User: The target is a MOSC domain-containing protein from an unclassified Mesorhizobium, and the binder is a 70-residue minibinder. The sequences are:

Target: IAVRCAFRCRAGGREPWYPRGTEMRNERQLSIVAADELAVVAQRMGLAEIRPEWIGANLVIEGVPNLSMLPAGTLLFFKGGVTIKIDVQNGPCRIAGRSIAENAGMADVEAGALLFPKVAKRLRGVVAWVEKPGTVRVREEISVRVPEQWIY
Starting binder: QMSREELRRRLRRVERAIIYYMLRQLAAAAGKGDAKPHIKTSDGEEVEDIDPEQFERLLDERDELVEALQ

Modelled complex:
């Protein structure tokens, strides 16, 4: 089954766009997060937002519900030809929580660091690999294919 | 309590319901609102159609079942 969703791609965490897009080399490991999942985590932490670069995300996607729960082996087909394969759910940890608390300016950084793993369960995104190389561009459309063995 | 075989059977049912729900949500996001994704089961059992509240509870139950089967 293939589902196509629009998303926003961010190169290098701090650069919101490249004129030619972001090169995705074969076997590059990526941290991918979902904008809607980060918004939920931010709300649970009492923050206006969580910026993807605070937790080292390589790609931010939109319009893929439950991204963090997509099974291993799920393929993301980018309209421009790149294919990315989901490896594993990314676990929220205190180190990422501390980065969020510090960057957001929380009064009690340690409390924020401990809160993040508790409220970000199944919302921290996924780790993935580049299967077919190419260039990914901001707002490039993707199609999602969930592997048949997970459907059993 | 539940035997290991009963735990495995329940885990299969829970995982099928979770994936079916997720596939419906993906289809809706792609503009195919009422599409019913095809899921092949090895035993021919029907897959439960769940709501968002049940989805969250089943995700927790899945984690518990996986832990119990370790």
């Amino acid at each position: 089954i293939a589902v196509r969703c629009a998303f926003r791609c961010r190169a290098g965490g701090r650069e919101p766009w490249y004129p030619r897009g972001t090169e995705m080399r074969n076997e590059r490991q990526l941290s991918i997060v979902a904008a809607d999942e980060l918004a939920v985590v931010a709300q649970r932490m009492g923050l206006a937002e969580i910026r993807p670069e605070w937790i080292g995300a390589n790609l931010v996607i939109e319009g893929v519900p439950n991204l963090s729960m997509l099974p291993a082996g799920t393929l993301l087909f980018f309209k421009g030809g790149v294919t990315i394969k989901i490896d594993v759910q990314n676990g929220p940890c205190r180190i990422a929580g501390r980065s969020i608390a510090e960057n957001a300016g929380m009064a009690d950084v340690e409390a924020g660091a401990l809160l993040f793993p508790k409220v970000a369960k199944r919302l921290r995104g996924v780790v993935a690999w580049v299967e077919k190389p190419g260039t990914v561009r901001v707002r490039e459309e993707i199609s999602v294919r969930v592997p048949e063995q997970w459907i059993y | 309590q539940m035997s290991r075989e009963e735990l495995r059977r329940r885990l299969r049912r829970v995982e099928r319901a979770i994936i079916y729900y997720m596939l419906r949500q993906l289809a809706a996001a792609a503009g195919k609102g009422d599409a019913k994704p095809h899921i092949k089961t090895s035993d021919g059992e029907e897959v439960e159609d769940i709501d968002p509240e049940q989805f969250e509870r089943l995700l927790d139950e899945r984690d518990e079942l996986v832990e119990a089967l370790q």

Structures and binding outcomes alike are computed by a model here, not measured.

The first mutant is p.Phe55Leu, in the binder's second helix. What does Phe55 do, and how does the mutant fare?

Model: Phe55 packs against the target's Asn66. The mutant underperforms the starting design in silico, so the baseline is unchanged. Leu55 only grazes Asn66, and a new salt bridge from binder Glu56 to target Arg122 doesn't make up for it. Leucine probably covers less surface here than the larger aromatic ring.

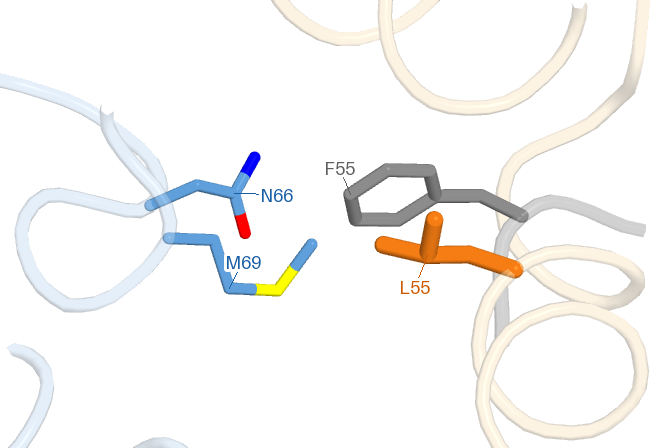
Close-up of p.Phe55Leu near target Asn66 and Met69, with the old side chain in gray, the new one in orange and the target's residues in blue. Throughout, dashed lines are the polar contacts of just the one model drawn; only those that persist from model to model count as bonds in the text.

User: Next is p.Met22Ser, in the first helix. What does Met22 touch, and does serine serve as well?

Model: Met22 packs on the target's Met69 and Leu70. With serine, the mutant is predicted to bind more weakly, and the baseline stays. The model doesn't place Ser22 reliably, so its contacts can't be read. A small, polar side chain likely gives up the greasy contact that methionine made.

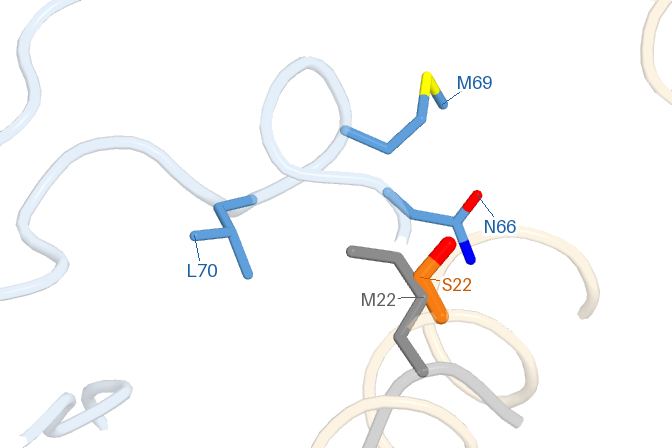
Close-up of p.Met22Ser beside target Asn66, Met69 and Leu70.

User: What about p.Leu23Met + p.Ser42Met, one substitution in helix 1 and one in the loop between the helices?

Model: Leu23 packs on target Val146, while Ser42 just brushes Tyr152. The calculation puts this mutant level with the baseline, which is kept. Met23 still packs on Val146, and Met42 now packs on Trp150 and Tyr152. Those added loop contacts bring no predicted gain, and the contacts don't show why.

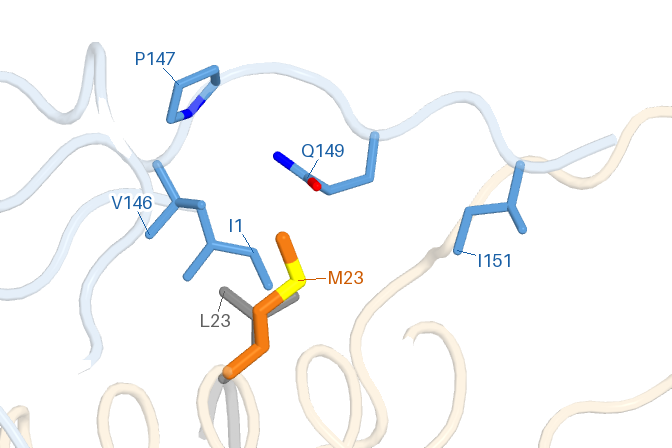
Close-up of p.Leu23Met with target Ile1, Val146, Pro147, Gln149 and Ile151.

User: Staying in the loop, what happens with p.Lys40Ile?

Model: Lys40 has only slight contact with the target's Glu148 and Ile151. The mutant is predicted to bind about as well as the baseline, and isn't carried forward. Ile40 makes no steady contact with the target. Since the lysine was hardly engaged in this design, there was probably little to lose.

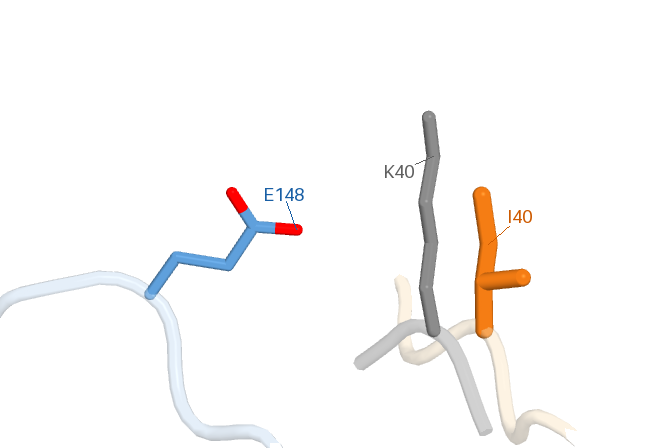
Close-up of p.Lys40Ile near target Glu148.

User: And its neighbour, p.Ile39Tyr?

Model: Ile39 lightly touches target Ile151. Swapping in tyrosine leaves the prediction essentially unchanged, so the baseline stands. Tyr39 finds no steady partner on the target, though binder Ile19 gains packing on Val146. The extra aromatic bulk seems to go unused.

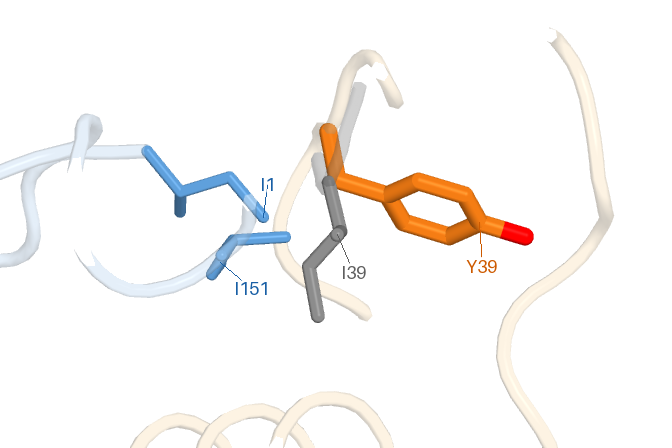
Close-up of p.Ile39Tyr near target Ile1 and Ile151.

User: Does p.Ile39Pro, at the same position, behave differently?

Model: It starts from the same light touch on Ile151. This mutant also comes out even with the baseline, which remains in place. Pro39 has no steady target contact, while binder Glu56 gains a salt bridge with Arg122. As with tyrosine, the weak starting contact probably left little at stake.

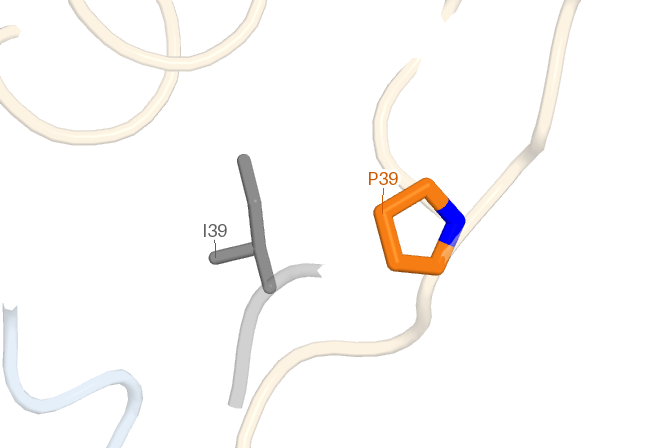
Close-up of p.Ile39Pro with the old binder laid onto the new pose, where no target residue is close enough to be drawn.

User: Now p.Leu26Ile + p.Phe55Tyr, with one substitution in each helix. What were the old residues doing?

Model: Leu26 packs on the target's Pro65 and Val144, and Phe55 on Asn66. The pair is disfavored by the calculation and isn't kept. Ile26 moves to Val3 and Leu70, Tyr55 still packs on Asn66, and Lys40 gains a backbone-to-backbone hydrogen bond with Ile151. Leucine's shape may suit the Pro65 and Val144 surface better, but the pair doesn't show which substitution does the harm.

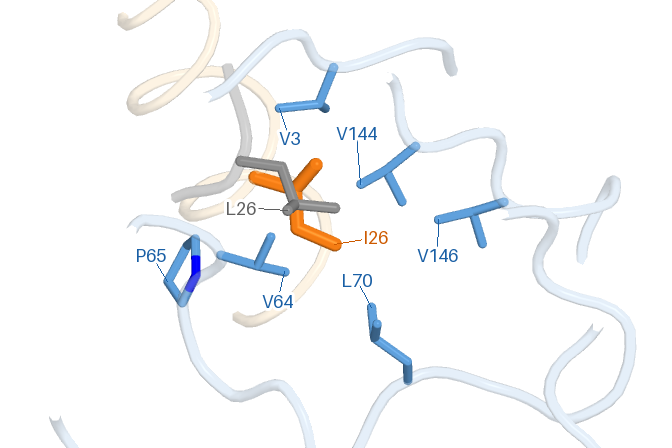
Close-up of p.Leu26Ile with target Val3, Val64, Pro65, Leu70, Val144 and Val146.

User: How about p.Ala29Gly + p.Ile39Leu, in helix 1 and the loop?

Model: Ala29 packs on target Pro65, and Ile39 brushes Ile151. The double mutant comes out behind in the prediction, leaving the baseline as it was. Gly29 merely grazes Arg4 and Cys5, Leu39 has no steady contact, and Leu26 loses its packing on Pro65. Glycine has no side chain to pack with, which may contribute, though the two effects can't be separated.

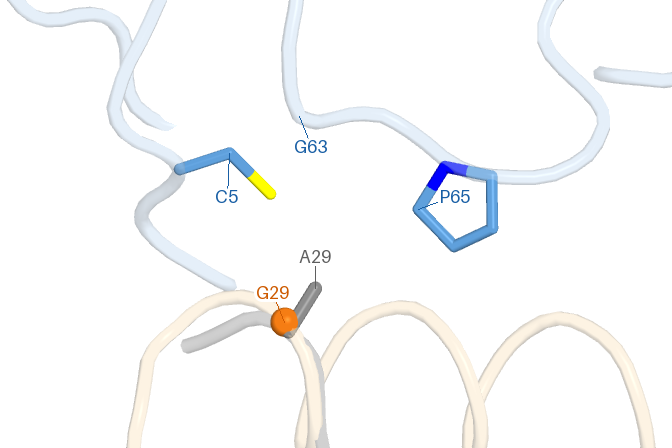
Close-up of p.Ala29Gly near target Cys5, Gly63 and Pro65.

User: Then p.Thr41Ser, a small change in the loop. Does Thr41 touch anything?

Model: It has no steady target contact. Even so, the mutant outperforms the baseline in silico, and Ser41 is carried forward. Ser41 lightly touches the target's Ile151, Glu15 packs on that same residue, and Lys40 and Ser42 each form backbone-to-backbone hydrogen bonds with it. Serine's smaller size may let the loop settle closer.

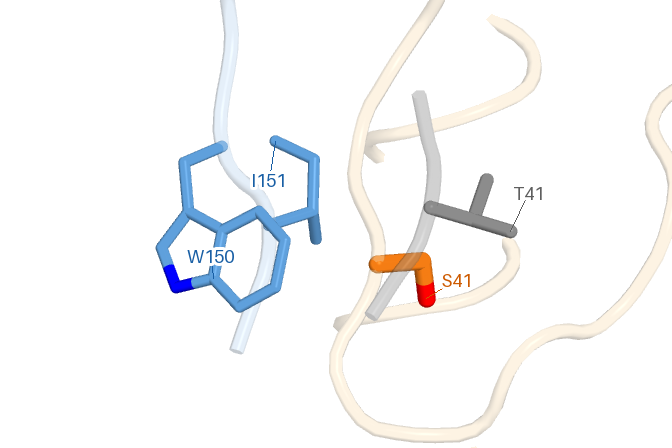
Close-up of p.Thr41Ser near target Trp150 and Ile151.

User: With Ser41 in the baseline, what does p.Met22Val do?

Model: Met22 still packs on Met69 and Leu70 of the target. The valine mutant is favored by the calculation and becomes the new baseline. Val22 packs on Asn66 and Met69, Phe55 also reaches Met69, and Ile39 now packs on Gln149 and Ile151. This comes despite losses: Ser42's backbone bond with Ile151, Leu59's backbone bond to Arg122 and Asp60's salt bridge with Arg122. A compact hydrophobic side chain seems to suit this spot.

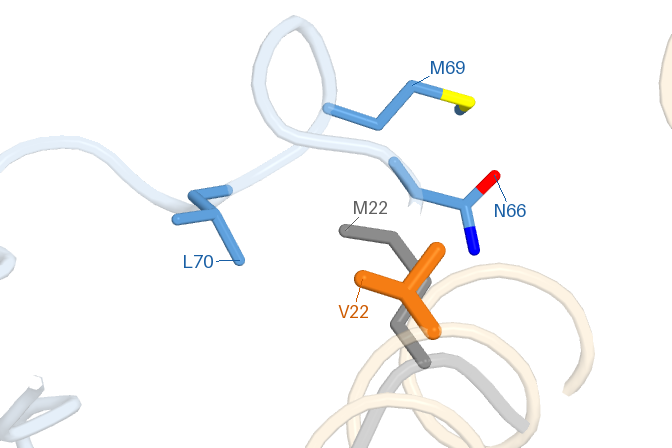
Close-up of p.Met22Val with target Asn66, Met69 and Leu70.

User: On that baseline, consider p.Ile39Pro + p.Leu59Lys. What is at stake in the loop and in helix 2?

Model: Ile39 now packs on Gln149 and Ile151, and Leu59 on Met69 and Arg122, all in the target. The mutant is predicted to bind more weakly and is dropped. Pro39 hardly meets Gln149. Lys59 keeps Leu59's partners but brings a positive charge close to Arg122, while Phe55 trades Met69 for Asn66. Charge repulsion is a plausible factor, but the loss at position 39 may matter too.

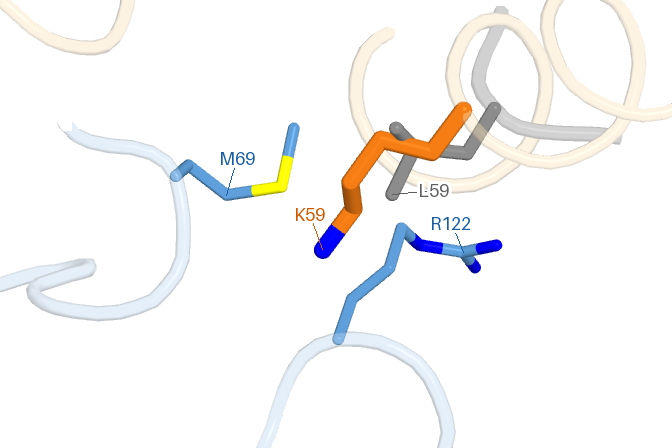
Close-up of p.Leu59Lys near target Met69 and Arg122.

User: What about p.Arg12Lys + p.Leu26Asn, both in helix 1?

Model: Arg12 packs on the target's Tyr152 and its side chain hydrogen-bonds to that residue's backbone. Leu26 packs on Ile1, Val3 and Val144. The mutant falls far behind the baseline in the prediction, so neither substitution is kept. Lys12 preserves both of arginine's interactions, whereas Asn26 swaps its packing for a side-chain hydrogen bond to the backbone of Pro65. Placing a polar group among hydrophobic residues is the likelier problem, though the pair doesn't prove it.

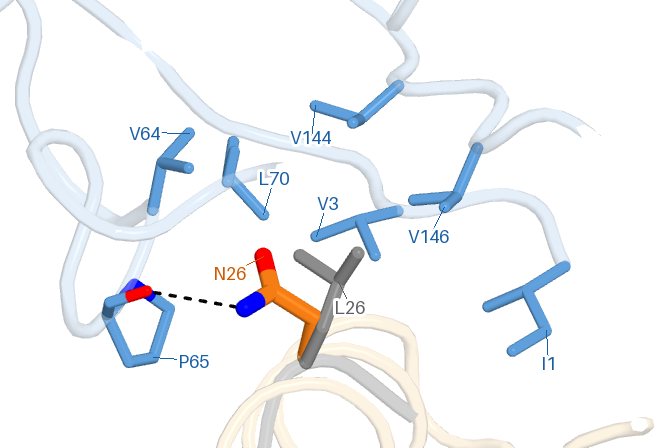
Close-up of p.Leu26Asn among target Ile1, Val3, Val64, Pro65, Leu70, Val144 and Val146.

User: Back to position 22: how does p.Val22Gln compare?

Model: Val22 packs on target Asn66 and Met69. Glutamine is strongly disfavored by the calculation, and Val22 stays. Gln22's side chain hydrogen-bonds to the backbone of Met69, and helix 2 gains polar contacts with Lys121 and Arg122, yet Ile39 loses its packing on Gln149 and Ile151, and Leu26 loses Val3. One hydrogen bond probably can't repay the lost hydrophobic contact.

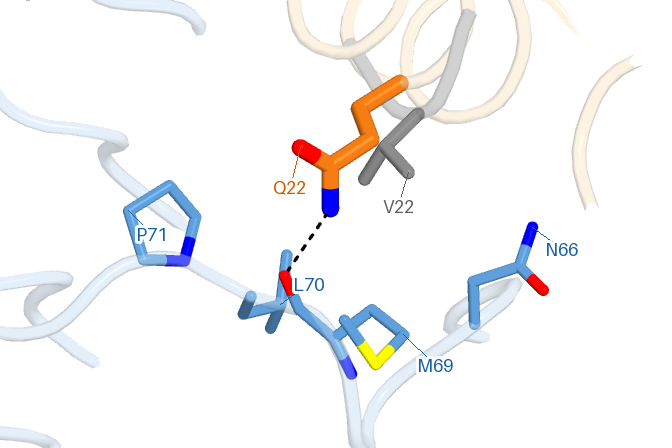
Close-up of p.Val22Gln with target Asn66, Met69, Leu70 and Pro71.

User: And p.Leu59Phe in helix 2, which keeps the position hydrophobic?

Model: Leu59 packs on the target's Met69 and Arg122. The phenylalanine mutant is predicted to bind much more weakly, so the baseline holds. Phe59 touches the same two residues, but Phe55 loses its packing on Met69. The larger ring may crowd its neighbour.

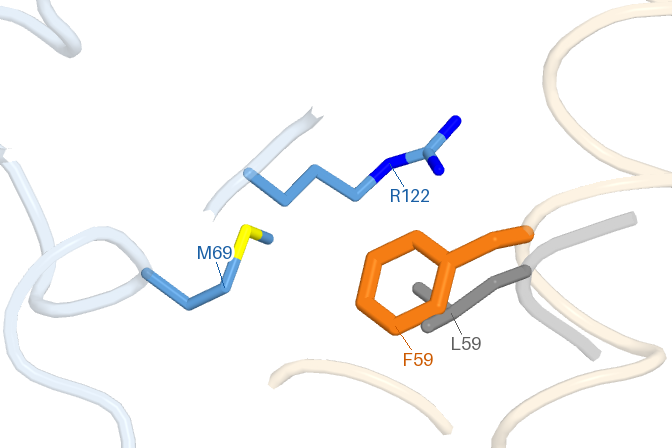
Close-up of p.Leu59Phe near target Met69 and Arg122.

User: In the loop again, what does p.Ser42Pro change?

Model: Ser42 lightly touches target Ile151 and Tyr152. The mutant underperforms in silico, and serine is retained. Pro42 packs on Tyr152, Ile19 gains Ile151 and Ala30 gains Ile1, while Leu26 loses Val3. With more contacts gained than lost, this list doesn't explain the result.

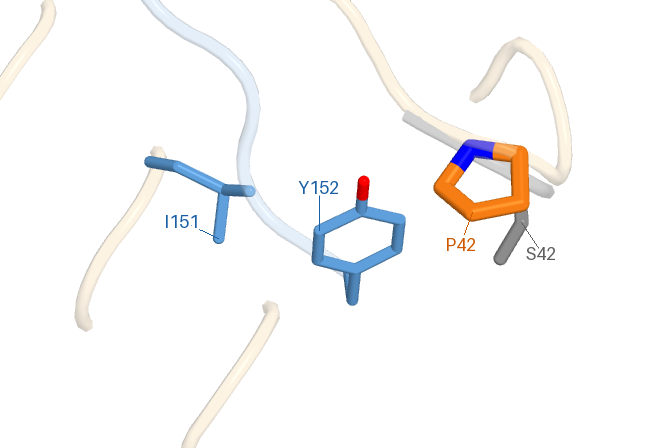
Close-up of p.Ser42Pro near target Ile151 and Tyr152.

User: Next, p.Arg16Val + p.Arg62Glu, in helix 1 and helix 2. Where do those arginines sit?

Model: Arg16 packs on the target's Ile151, while Arg62 has no steady contact. Together the substitutions come out ahead in the prediction, and both enter the baseline. Val16 still packs on Ile151, and Glu62 forms a salt bridge with Arg122. Ser41 now packs on Ile151, and Ser42 regains its backbone-to-backbone bond there. Opposite charges at Glu62 and Arg122 offer a likely reason, but the credit can't be divided between the two.

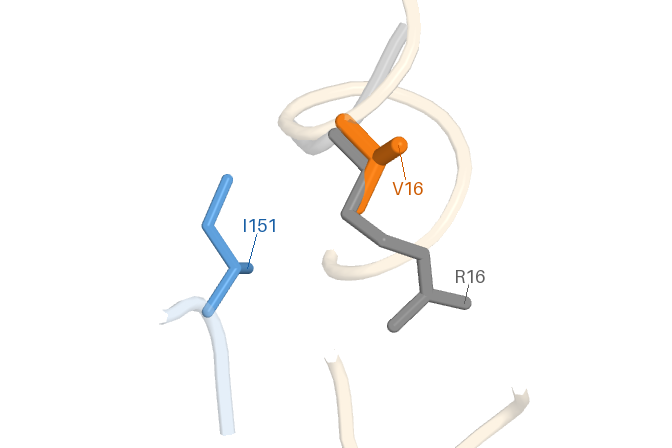
Close-up of p.Arg16Val near target Ile151.

User: On this baseline, what does p.Lys40Arg do?

Model: Lys40 is now well engaged: it packs on target Glu148 and Trp150, has a salt bridge with Glu148, and shares backbone-to-backbone hydrogen bonds with Gln149 and Ile151. The mutant is predicted to bind about equally well, so lysine stays. Arg40 reproduces every one of those contacts, as its matching positive charge would suggest.

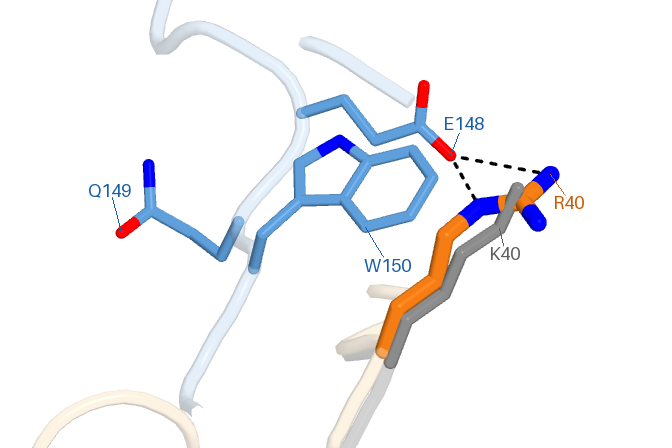
Close-up of p.Lys40Arg with target Glu148, Gln149 and Trp150.

User: Which design is best overall, and what does this target want from a binder?

Model: The best is the baseline carrying p.Arg16Val + p.Met22Val + p.Thr41Ser + p.Arg62Glu, predicted to bind far more tightly than the start.

Final binder: QMSREELRRRLRRVEVAIIYYVLRQLAAAAGKGDAKPHIKSSDGEEVEDIDPEQFERLLDEEDELVEALQ

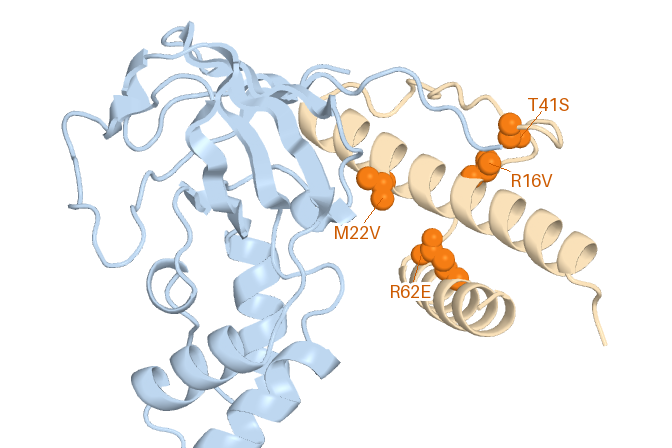
The whole final complex, with the target in pale blue, the binder in pale orange and the side chains that differ from the start as orange spheres.

The predictions favor a hydrophobic core on the helices. Position 22 wants a compact hydrophobic residue facing Asn66 and Met69: valine beats methionine, while serine and glutamine lose. Position 26 appears to want leucine against the target's hydrophobic patch around Val3; isoleucine and asparagine both fared worse, but each came with a second substitution. On helix 2, Phe55 is preferred to leucine, and Leu59 to phenylalanine, so extra size helps only where there is room. Lysine at 59 also looks unwise beside Arg122, though it was tested only in a pair.

Near Lys121 and Arg122, acidic side chains look suitable: Asp63 bridges both in the final model and Glu62 bridges Arg122, although Asp63 was never varied and Glu62 arrived with Val16.

The loop should lie along Gln149 to Ile151. Serine is favored over threonine at 41 and over proline at 42. At 40, lysine and arginine serve equally once Glu148 is engaged; isoleucine was neutral only in the starting design, where that contact was weak. Position 39 tolerated tyrosine and proline early on, but Ile39 later gained real packing, so that tolerance may not carry over.

Above all, the predictions advise against trading buried hydrophobic contact for a lone hydrogen bond, or judging a substitution by its number of contacts alone.